# Fitting an antibody to a universal stress protein

Let's begin with a tyrosine. It sat on a helix of our target, a universal stress protein from Methanobacteriales, at a site where leucines and a phenylalanine lay among acidic side chains.

Here is the target: MILYKKILLPTDGSEYSEKAGEYAIWIADKSLSQIIVLNVVDTSYLRSLPQRDLELSLENEFQEEGNAAVQKFSQTLEKSQCEGKCSIPMVSMIKKGKPAQEIVKTIEEEGIDLVVIGASGKHGFNRLYPGSVTESVVRLASCPVLVVK

And here is the starting antibody Fv: VH: DVQLQESGPSLVKPSQTLSLTCSVTGDSITSRIWSWIRKFPGNRLEYMGYVAPNGNTYYNPSLKSRISITRDTSKNQYYLDLNSVTTEDTATYYCANLLLQYWGQGTLVTVSA VL: DIVLTQSPATLSVTPGNSVSLSCRASQSVGKNLHWYQQKSHESPRLLIKYATTLQSGIPSRFSGSGSGTDFTLSINSVETEDFGMYFCQQFSQLPITFGGGTKLEIK

The two are predicted to dock like this:
Amino acid sequence: MILYKKILLPTDGSEYSEKAGEYAIWIADKSLSQIIVLNVVDTSYLRSLPQRDLELSLENEFQEEGNAAVQKFSQTLEKSQCEGKCSIPMVSMIKKGKPAQEIVKTIEEEGIDLVVIGASGKHGFNRLYPGSVTESVVRLASCPVLVVK
Amino acid sequence: DVQLQESGPSLVKPSQTLSLTCSVTGDSITSRIWSWIRKFPGNRLEYMGYVAPNGNTYYNPSLKSRISITRDTSKNQYYLDLNSVTTEDTATYYCANLLLQYWGQGTLVTVSA
Amino acid sequence: DIVLTQSPATLSVTPGNSVSLSCRASQSVGKNLHWYQQKSHESPRLLIKYATTLQSGIPSRFSGSGSGTDFTLSINSVETEDFGMYFCQQFSQLPITFGGGTKLEIK
């Protein structure tokens, strides 16, 4: 039985999201799924900046952080080389906006049937409390969500 | 990885111009805002100013017309000039991208007769 | 200029205990506040950006909270490597300003 066709992996490059990535790889191997790895550049911080030079520079730096985060997962997938699995299809995406909103929007746009997400990210308070993005995604997602602690 | 390294004199006489260079590797000098910050004896940090990707500069009003930040894109370097220094300008000077974790090692500049 | 007042100036703690460091702004900075650690012979190290966002590579025992004028850096179960100076910094208005620092030292 095919459980999942498209798995969404939101990542911010943190150890939490990389651990979630390991679970996403394992599930995709068992289900012959595609993985969509997504970083969302949070633009809400940009609106409070005192100068346009700062806004533009930070937007670019956040974009570079996002590119690095998705590349980090890509390297993890390549290194695993799926232990005989050979090739899990992967697509990298970077979107701009509020993270929880863009994740939920991507679920609909890409036909995601499972989200695998870390319990905390760069915004984590401690391991006993899900981050605000993860909490919002769990509440709003139209598909199953696996929260990896 | 982006790396920054300050260079310049460690001793400057009063009334002279303090001139420092920041060498940037791993990134283009035109892709980010690059800053100068200094730390006085007693652990007070002061943000001095920046140069933006488009070449625009910002200078802390506390430094008024004494400060100039310039760059040479062909060498991938940017510069601090601080005119008419006094002993109160003795500090450790850092180049940095303040909003990311890229800081130089810092260079102590002493202003003394 | 926005003045950032950090308290306490010095905090002595036994490793394994948890601590909180305070930063208060003279006017609202929203969430445009960062926390840095600086050990005695090192450059500043970004810990927390935008009041609450943990920087990549920073241990999860560090956390930030607050918005507006009152901000807290928390360290859960302090380790010996955590001793040093901690600074807050705002960029809500120019000039960018820093707090006076809190020294975290072994009890």

That tyrosine was Y45. Antibody residues are marked VH or VL, unmarked residues are the target's, and numbering runs sequentially along each chain. Every structure and binding outcome was computed, not measured. The starting Fv was our first lead.

## Candidate 1

We began with VH R32W/VH Y50L/VL Y50T. VH R32 had formed salt bridges with E61 and E64, VH Y50 had rested on L54, and VL Y50 on Y45 and F62. We expected weaker binding than the current lead's. No reliable pose emerged, perhaps because a charge and two rings left their partners together.

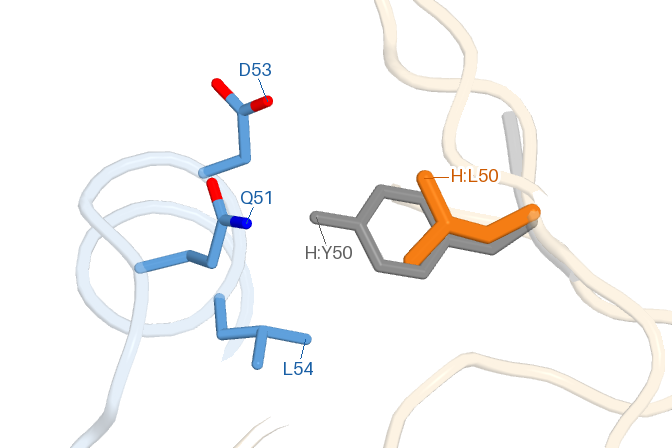
VH Y50L is overlaid on the lead's pose near Q51, D53 and L54, with old side chains gray, new ones orange and target residues blue. The close-ups each come from a single predicted structure, whose polar contacts are dashed; the discussion ignores those that don't recur across predictions.

## Candidate 2

Next came VH N97D/VL F91L/VL S92I. VL F91 had leaned on L49, while VH N97 grazed E61, and VL S92 grazed S48 and P50. Predicted binding appeared greatly diminished, and the pose was uncertain. Possibly aspartate repelled E61, or leucine covered L49 less well.

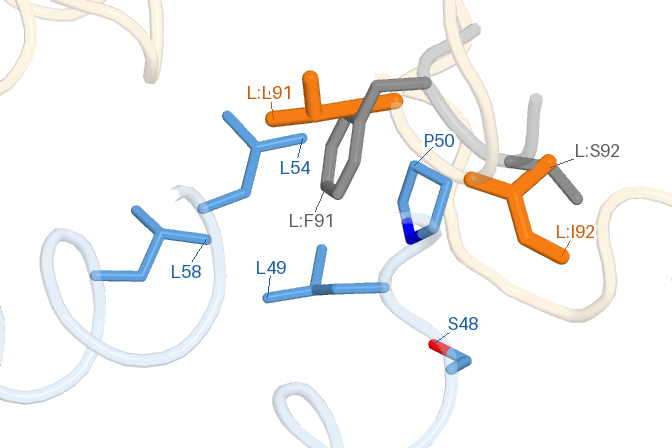
VL F91L/VL S92I is overlaid on the lead's pose near S48, L49, P50, L54 and L58.

## Candidate 3

VH R32W/VH Y50N/VL L54V changed the arginine facing E61 and E64, the ring against L54, and a leucine hydrogen-bonded to K122, backbone to backbone. For modelled binding, this was highly detrimental. Without a trustworthy pose, the lost charge and ring were only suspects.

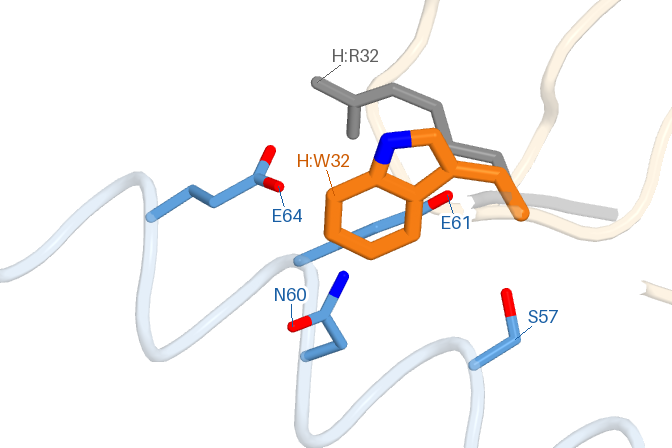
VH R32W is overlaid on the lead's pose near S57, N60, E61 and E64.

## Candidate 4

Consider VH S31Q/VH N54R. The serine had no lasting contact, and the asparagine hydrogen-bonded to D53. The pair sharply impaired predicted binding, leaving no dependable pose. Arginine might have complemented D53, but was perhaps too long here.

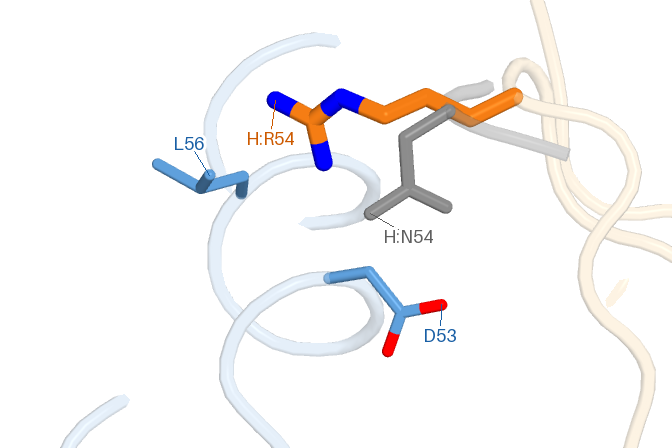
VH N54R is shown with D53 and L56.

## Candidate 5

Then came VL N32L/VL Y50F/VL L94F. The asparagine had hydrogen-bonded to S48, the tyrosine lay against Y45 and F62, and the leucine met Q51. We expected stronger binding, and this became the current lead.

VL L32 now touched S48 and L49, VL F50 kept its aromatic neighbors, and VL F94 spanned P50, Q51 and L54. Added nonpolar contact plausibly helped, though no single replacement could take credit.

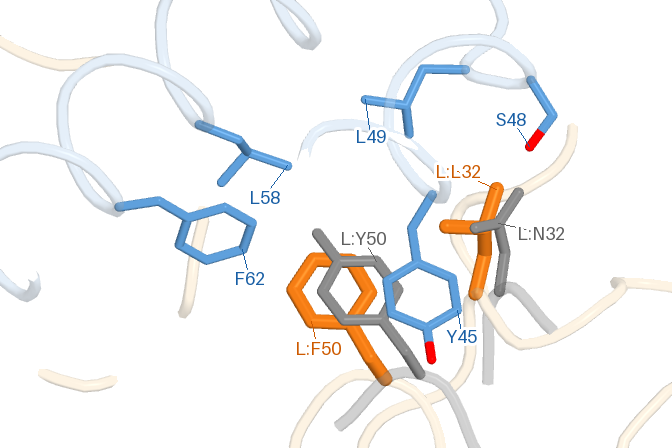
VL Y50F/VL N32L is shown with Y45, S48, L49, L58 and F62.

## Candidate 6

In VH R32K/VL T52Q/VL S56W, the outgoing arginine had paired with E61 and E64, the threonine hydrogen-bonded to H123, and the serine brushed K122. Computed binding appeared essentially unaffected, so the lead stayed.

VH K32 bridged to E64 and rested on E61, VL Q52 leaned on H123, and VL W56 reached G13 and K72. Keeping the positive charge may have sufficed.

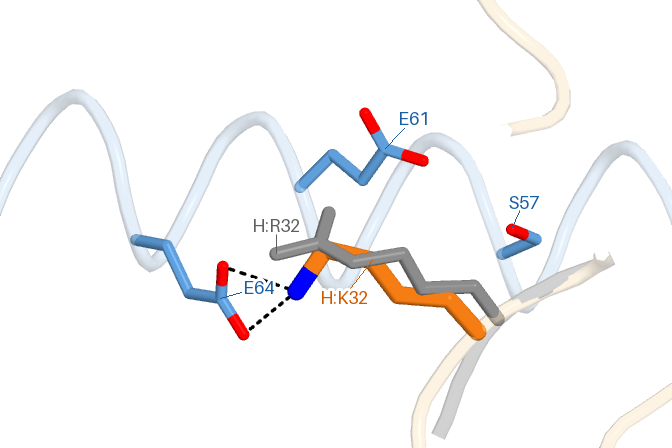
VH R32K is shown with S57, E61 and E64.

## Candidate 7

Now take VH I33K/VH A52S. The isoleucine had nestled against D53, L54 and S57, with a backbone hydrogen bond to S57; the alanine touched D53. For predicted binding, the pair was severely detrimental, and no convincing pose formed. This spot may have preferred nonpolar side chains despite the nearby acid.

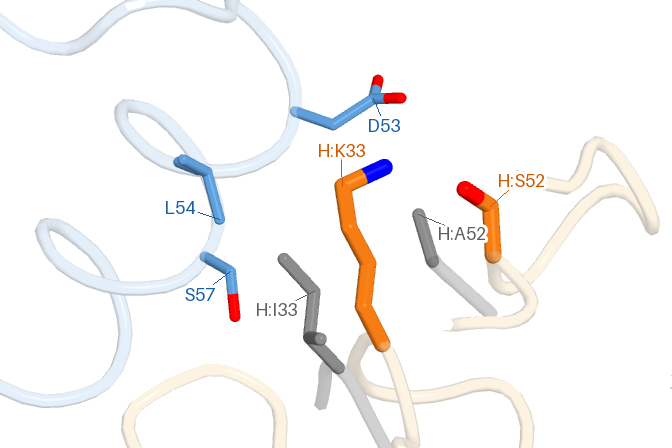
VH I33K/VH A52S is overlaid on the lead's pose near D53, L54 and S57.

## Candidate 8

VH I33L/VL T53L changed that same isoleucine, plus a threonine now skimming H123. The pair improved modelled binding and became the current lead.

VH L33 sat on D53 and S57, and VL L53 settled against Y45. Elsewhere, VH Y50 gained a hydrogen bond to D53, VL K31 left Y45, and VH D27 approached the like-charged E64. Nonpolar cover for Y45 may have helped, as may the reshaped fit at D53.

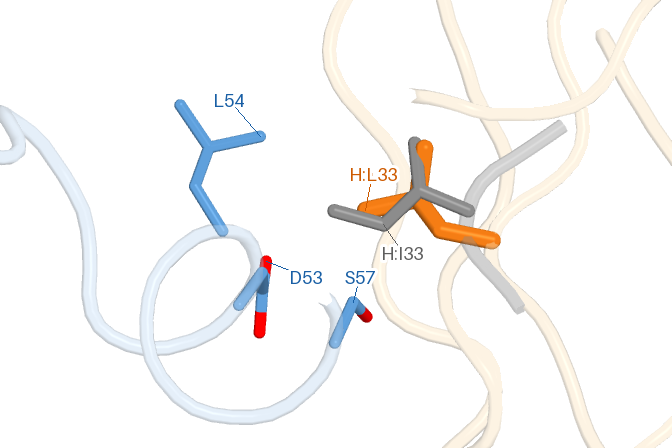
VH I33L is shown with D53, L54 and S57.

## Candidate 9

VH L33Y/VL L53D replaced the leucines against D53 and S57, and against Y45. We expected far weaker binding, and the pose was unresolved. Tyrosine may have crowded the helix, while aspartate was probably a poor partner for Y45.

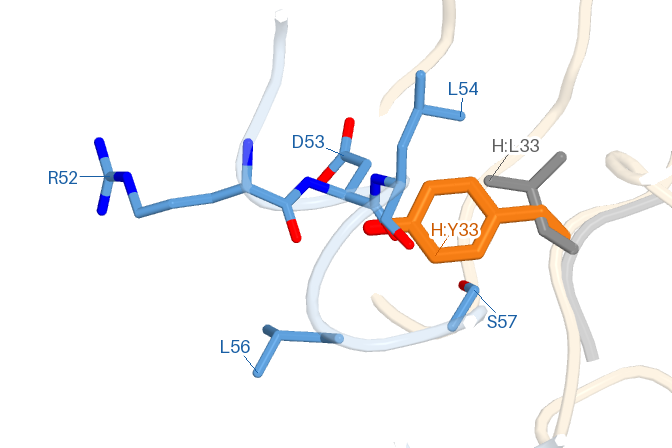
VH L33Y is overlaid on the lead's pose near R52, D53, L54, L56 and S57.

## Candidate 10

VH P53Y/VH N56Y altered residues that only grazed S57 and D53, respectively. Predicted binding appeared diminished.

Neither ring made substantial contact, and the pose shifted. VH L98 met D53 and VH L99 met S57, but VH L33 lost S57, VH Y50 lost L54, and VH A52 lost D53. The added bulk seemingly displaced useful packing.

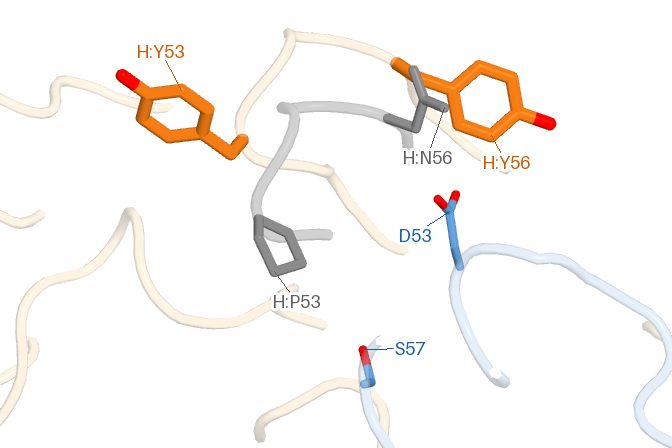
VH N56Y/VH P53Y is shown with D53 and S57.

## Candidate 11

Next was VH L99N/VL F50N. The leucine had covered L58 and E61, and the phenylalanine Y45, L58 and F62. For computed binding, this was very detrimental, with no credible pose. Small polar amides probably served this hydrophobic patch poorly.

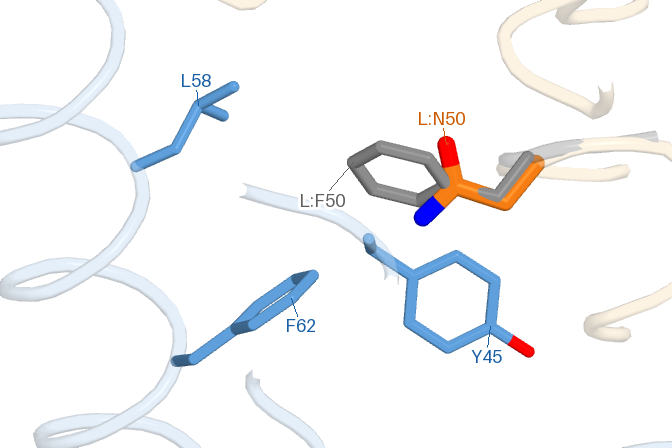
VL F50N is overlaid on the lead's pose near Y45, L58 and F62.

## Candidate 12

VH L33F/VH P53A exchanged the leucine on D53 and S57 and the proline at the edge of S57. It greatly impaired predicted binding, and the pose was unreliable. Perhaps a ring was again too large, or the loop needed proline's stiffness.

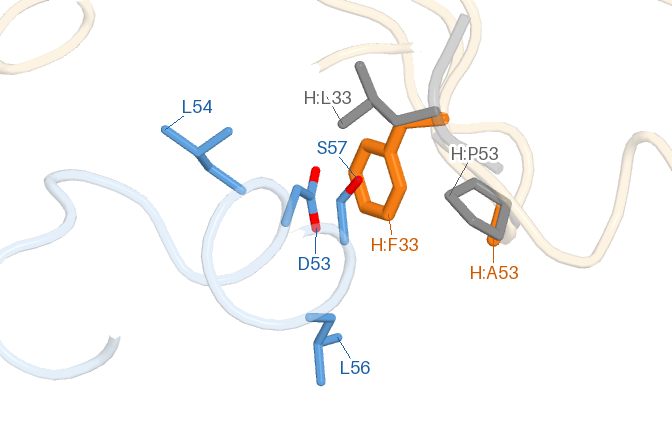
VH L33F/VH P53A is shown with D53, L54, L56 and S57.

## Candidate 13

VH R32K/VH L33S/VL L53R changed the arginine paired with E64, the leucine on D53 and S57, and the leucine on Y45. We expected much weaker binding.

VH K32 and VH S33 scarcely reached the target. VL R53 left Y45, met H123 and bridged to E65, but neared the positive K122. VH Y50 lost L54, VH N97 its hydrogen bond to E61, and VH L98 lost L58. Since VH R32K had been tolerated earlier, the missing leucines seemed likelier causes.

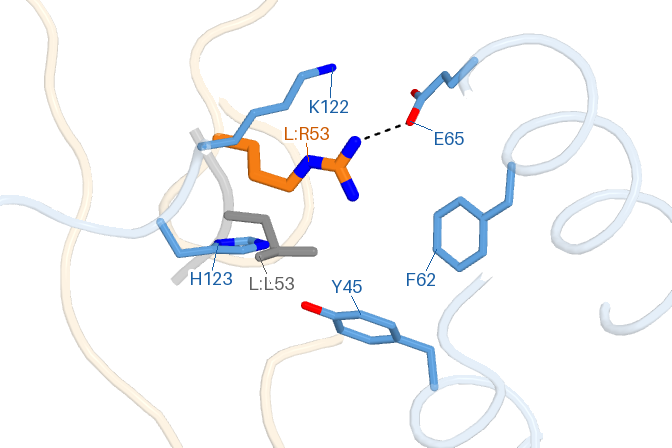
VL L53R is shown with Y45, F62, E65, K122 and H123.

## Candidate 14

VL L32N/VL F94L restored two starting residues. The leucine had touched S48 and L49, and the phenylalanine P50, Q51 and L54. Modelled binding appeared enhanced, making this the current lead.

VL N32 only brushed L49, VL L94 kept P50 and Q51, and VL F91 lost L58. These thinner contacts did not explain the gain. Of candidate 5's replacements, only VL Y50F remained.

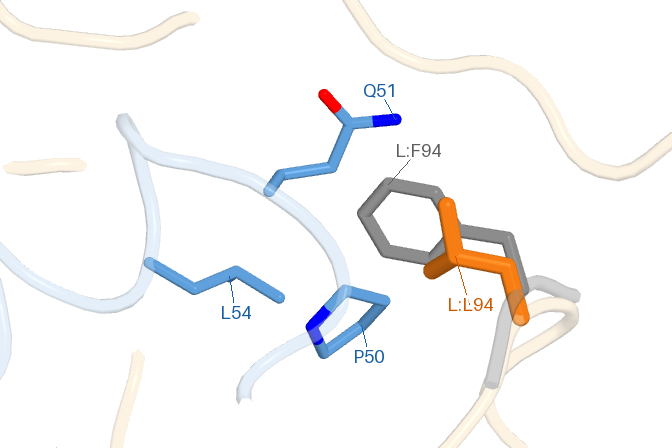
VL F94L is shown with P50, Q51 and L54.

## Candidate 15

With VH L33V/VL L53T, we returned to the leucines on D53 and S57, and on Y45. For predicted binding, the pair was strongly detrimental.

VH V33 met L54 and S57, with a backbone hydrogen bond to S57. VL T53 traded Y45 for K122 and H123, hydrogen-bonding to the latter, and VL N32 bonded to S48. But VH Y50, VH L98 and VH L99 lost packing against D53, S57 and E61, respectively. The hydrogen bonds apparently could not compensate.

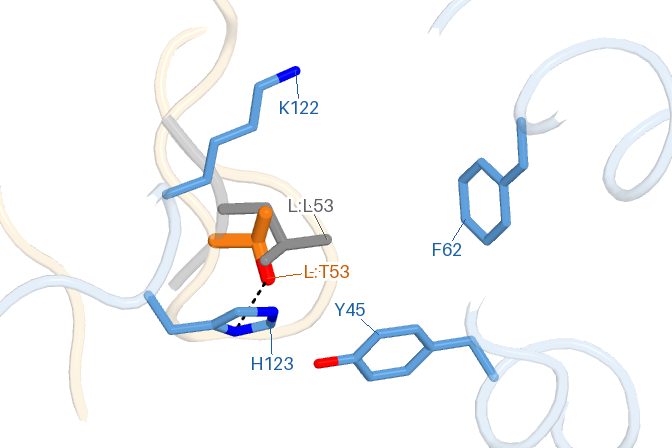
VL L53T is shown with Y45, F62, K122 and H123.

## Candidate 16

VH N54S/VL L94F replaced an asparagine skimming D53 and the leucine against P50 and Q51. Computed binding hardly moved, so the lead stayed.

VL F94 added L54, and VH S54 and VH N56 hydrogen-bonded to D53, while VH L33 and VH Y50 let go of it. Gains and losses may have cancelled.

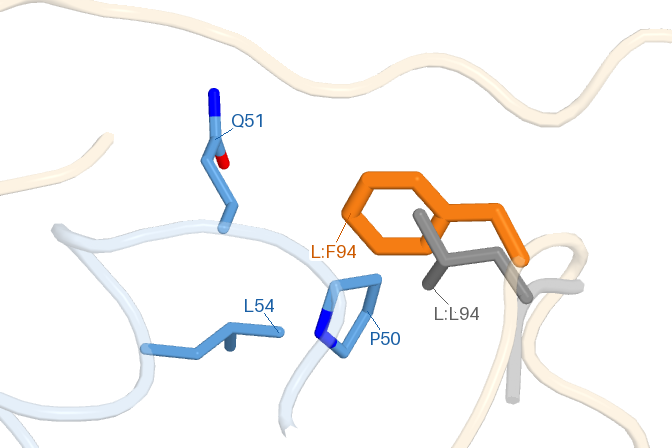
VL L94F is shown with P50, Q51 and L54.

## What the predictions favored

Candidate 14 was best overall. It carried VH I33L/VL Y50F/VL T53L, with a confidently modelled interface and far stronger predicted binding than the start.

Here is its sequence: VH: DVQLQESGPSLVKPSQTLSLTCSVTGDSITSRLWSWIRKFPGNRLEYMGYVAPNGNTYYNPSLKSRISITRDTSKNQYYLDLNSVTTEDTATYYCANLLLQYWGQGTLVTVSA VL: DIVLTQSPATLSVTPGNSVSLSCRASQSVGKNLHWYQQKSHESPRLLIKFATLLQSGIPSRFSGSGSGTDFTLSINSVETEDFGMYFCQQFSQLPITFGGGTKLEIK

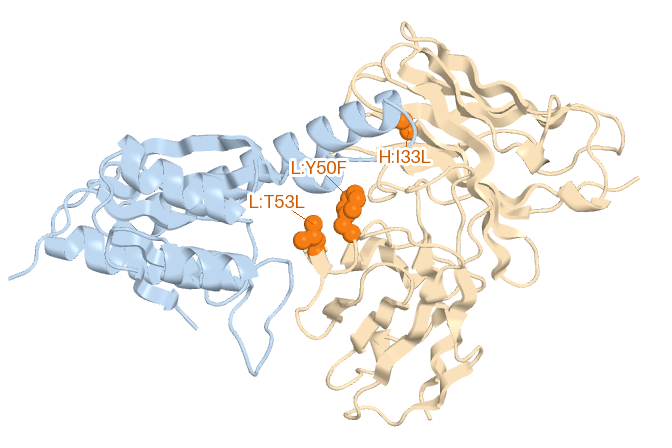
The final complex shows the target in pale blue and the binder in pale orange, with side chains differing from the start as orange spheres.

So what did this target want? Replacements always came in groups, so these preferences were inferences. The predictions favored nonpolar cover for Y45, L58 and F62, supplied by VL F50, VL L53 and VH L99, with VL F91 on L49. They favored a medium aliphatic side chain, preferably leucine, at VH 33, the ring of VH Y50 against D53 and L54, and a positive charge at VH 32 facing E61 and E64. At VL 94, leucine or phenylalanine served.

They argued against rings, charge or smaller side chains at VH 33, polar residues on the Y45 patch, and extra bulk at VH 53, VH 54 and VH 56.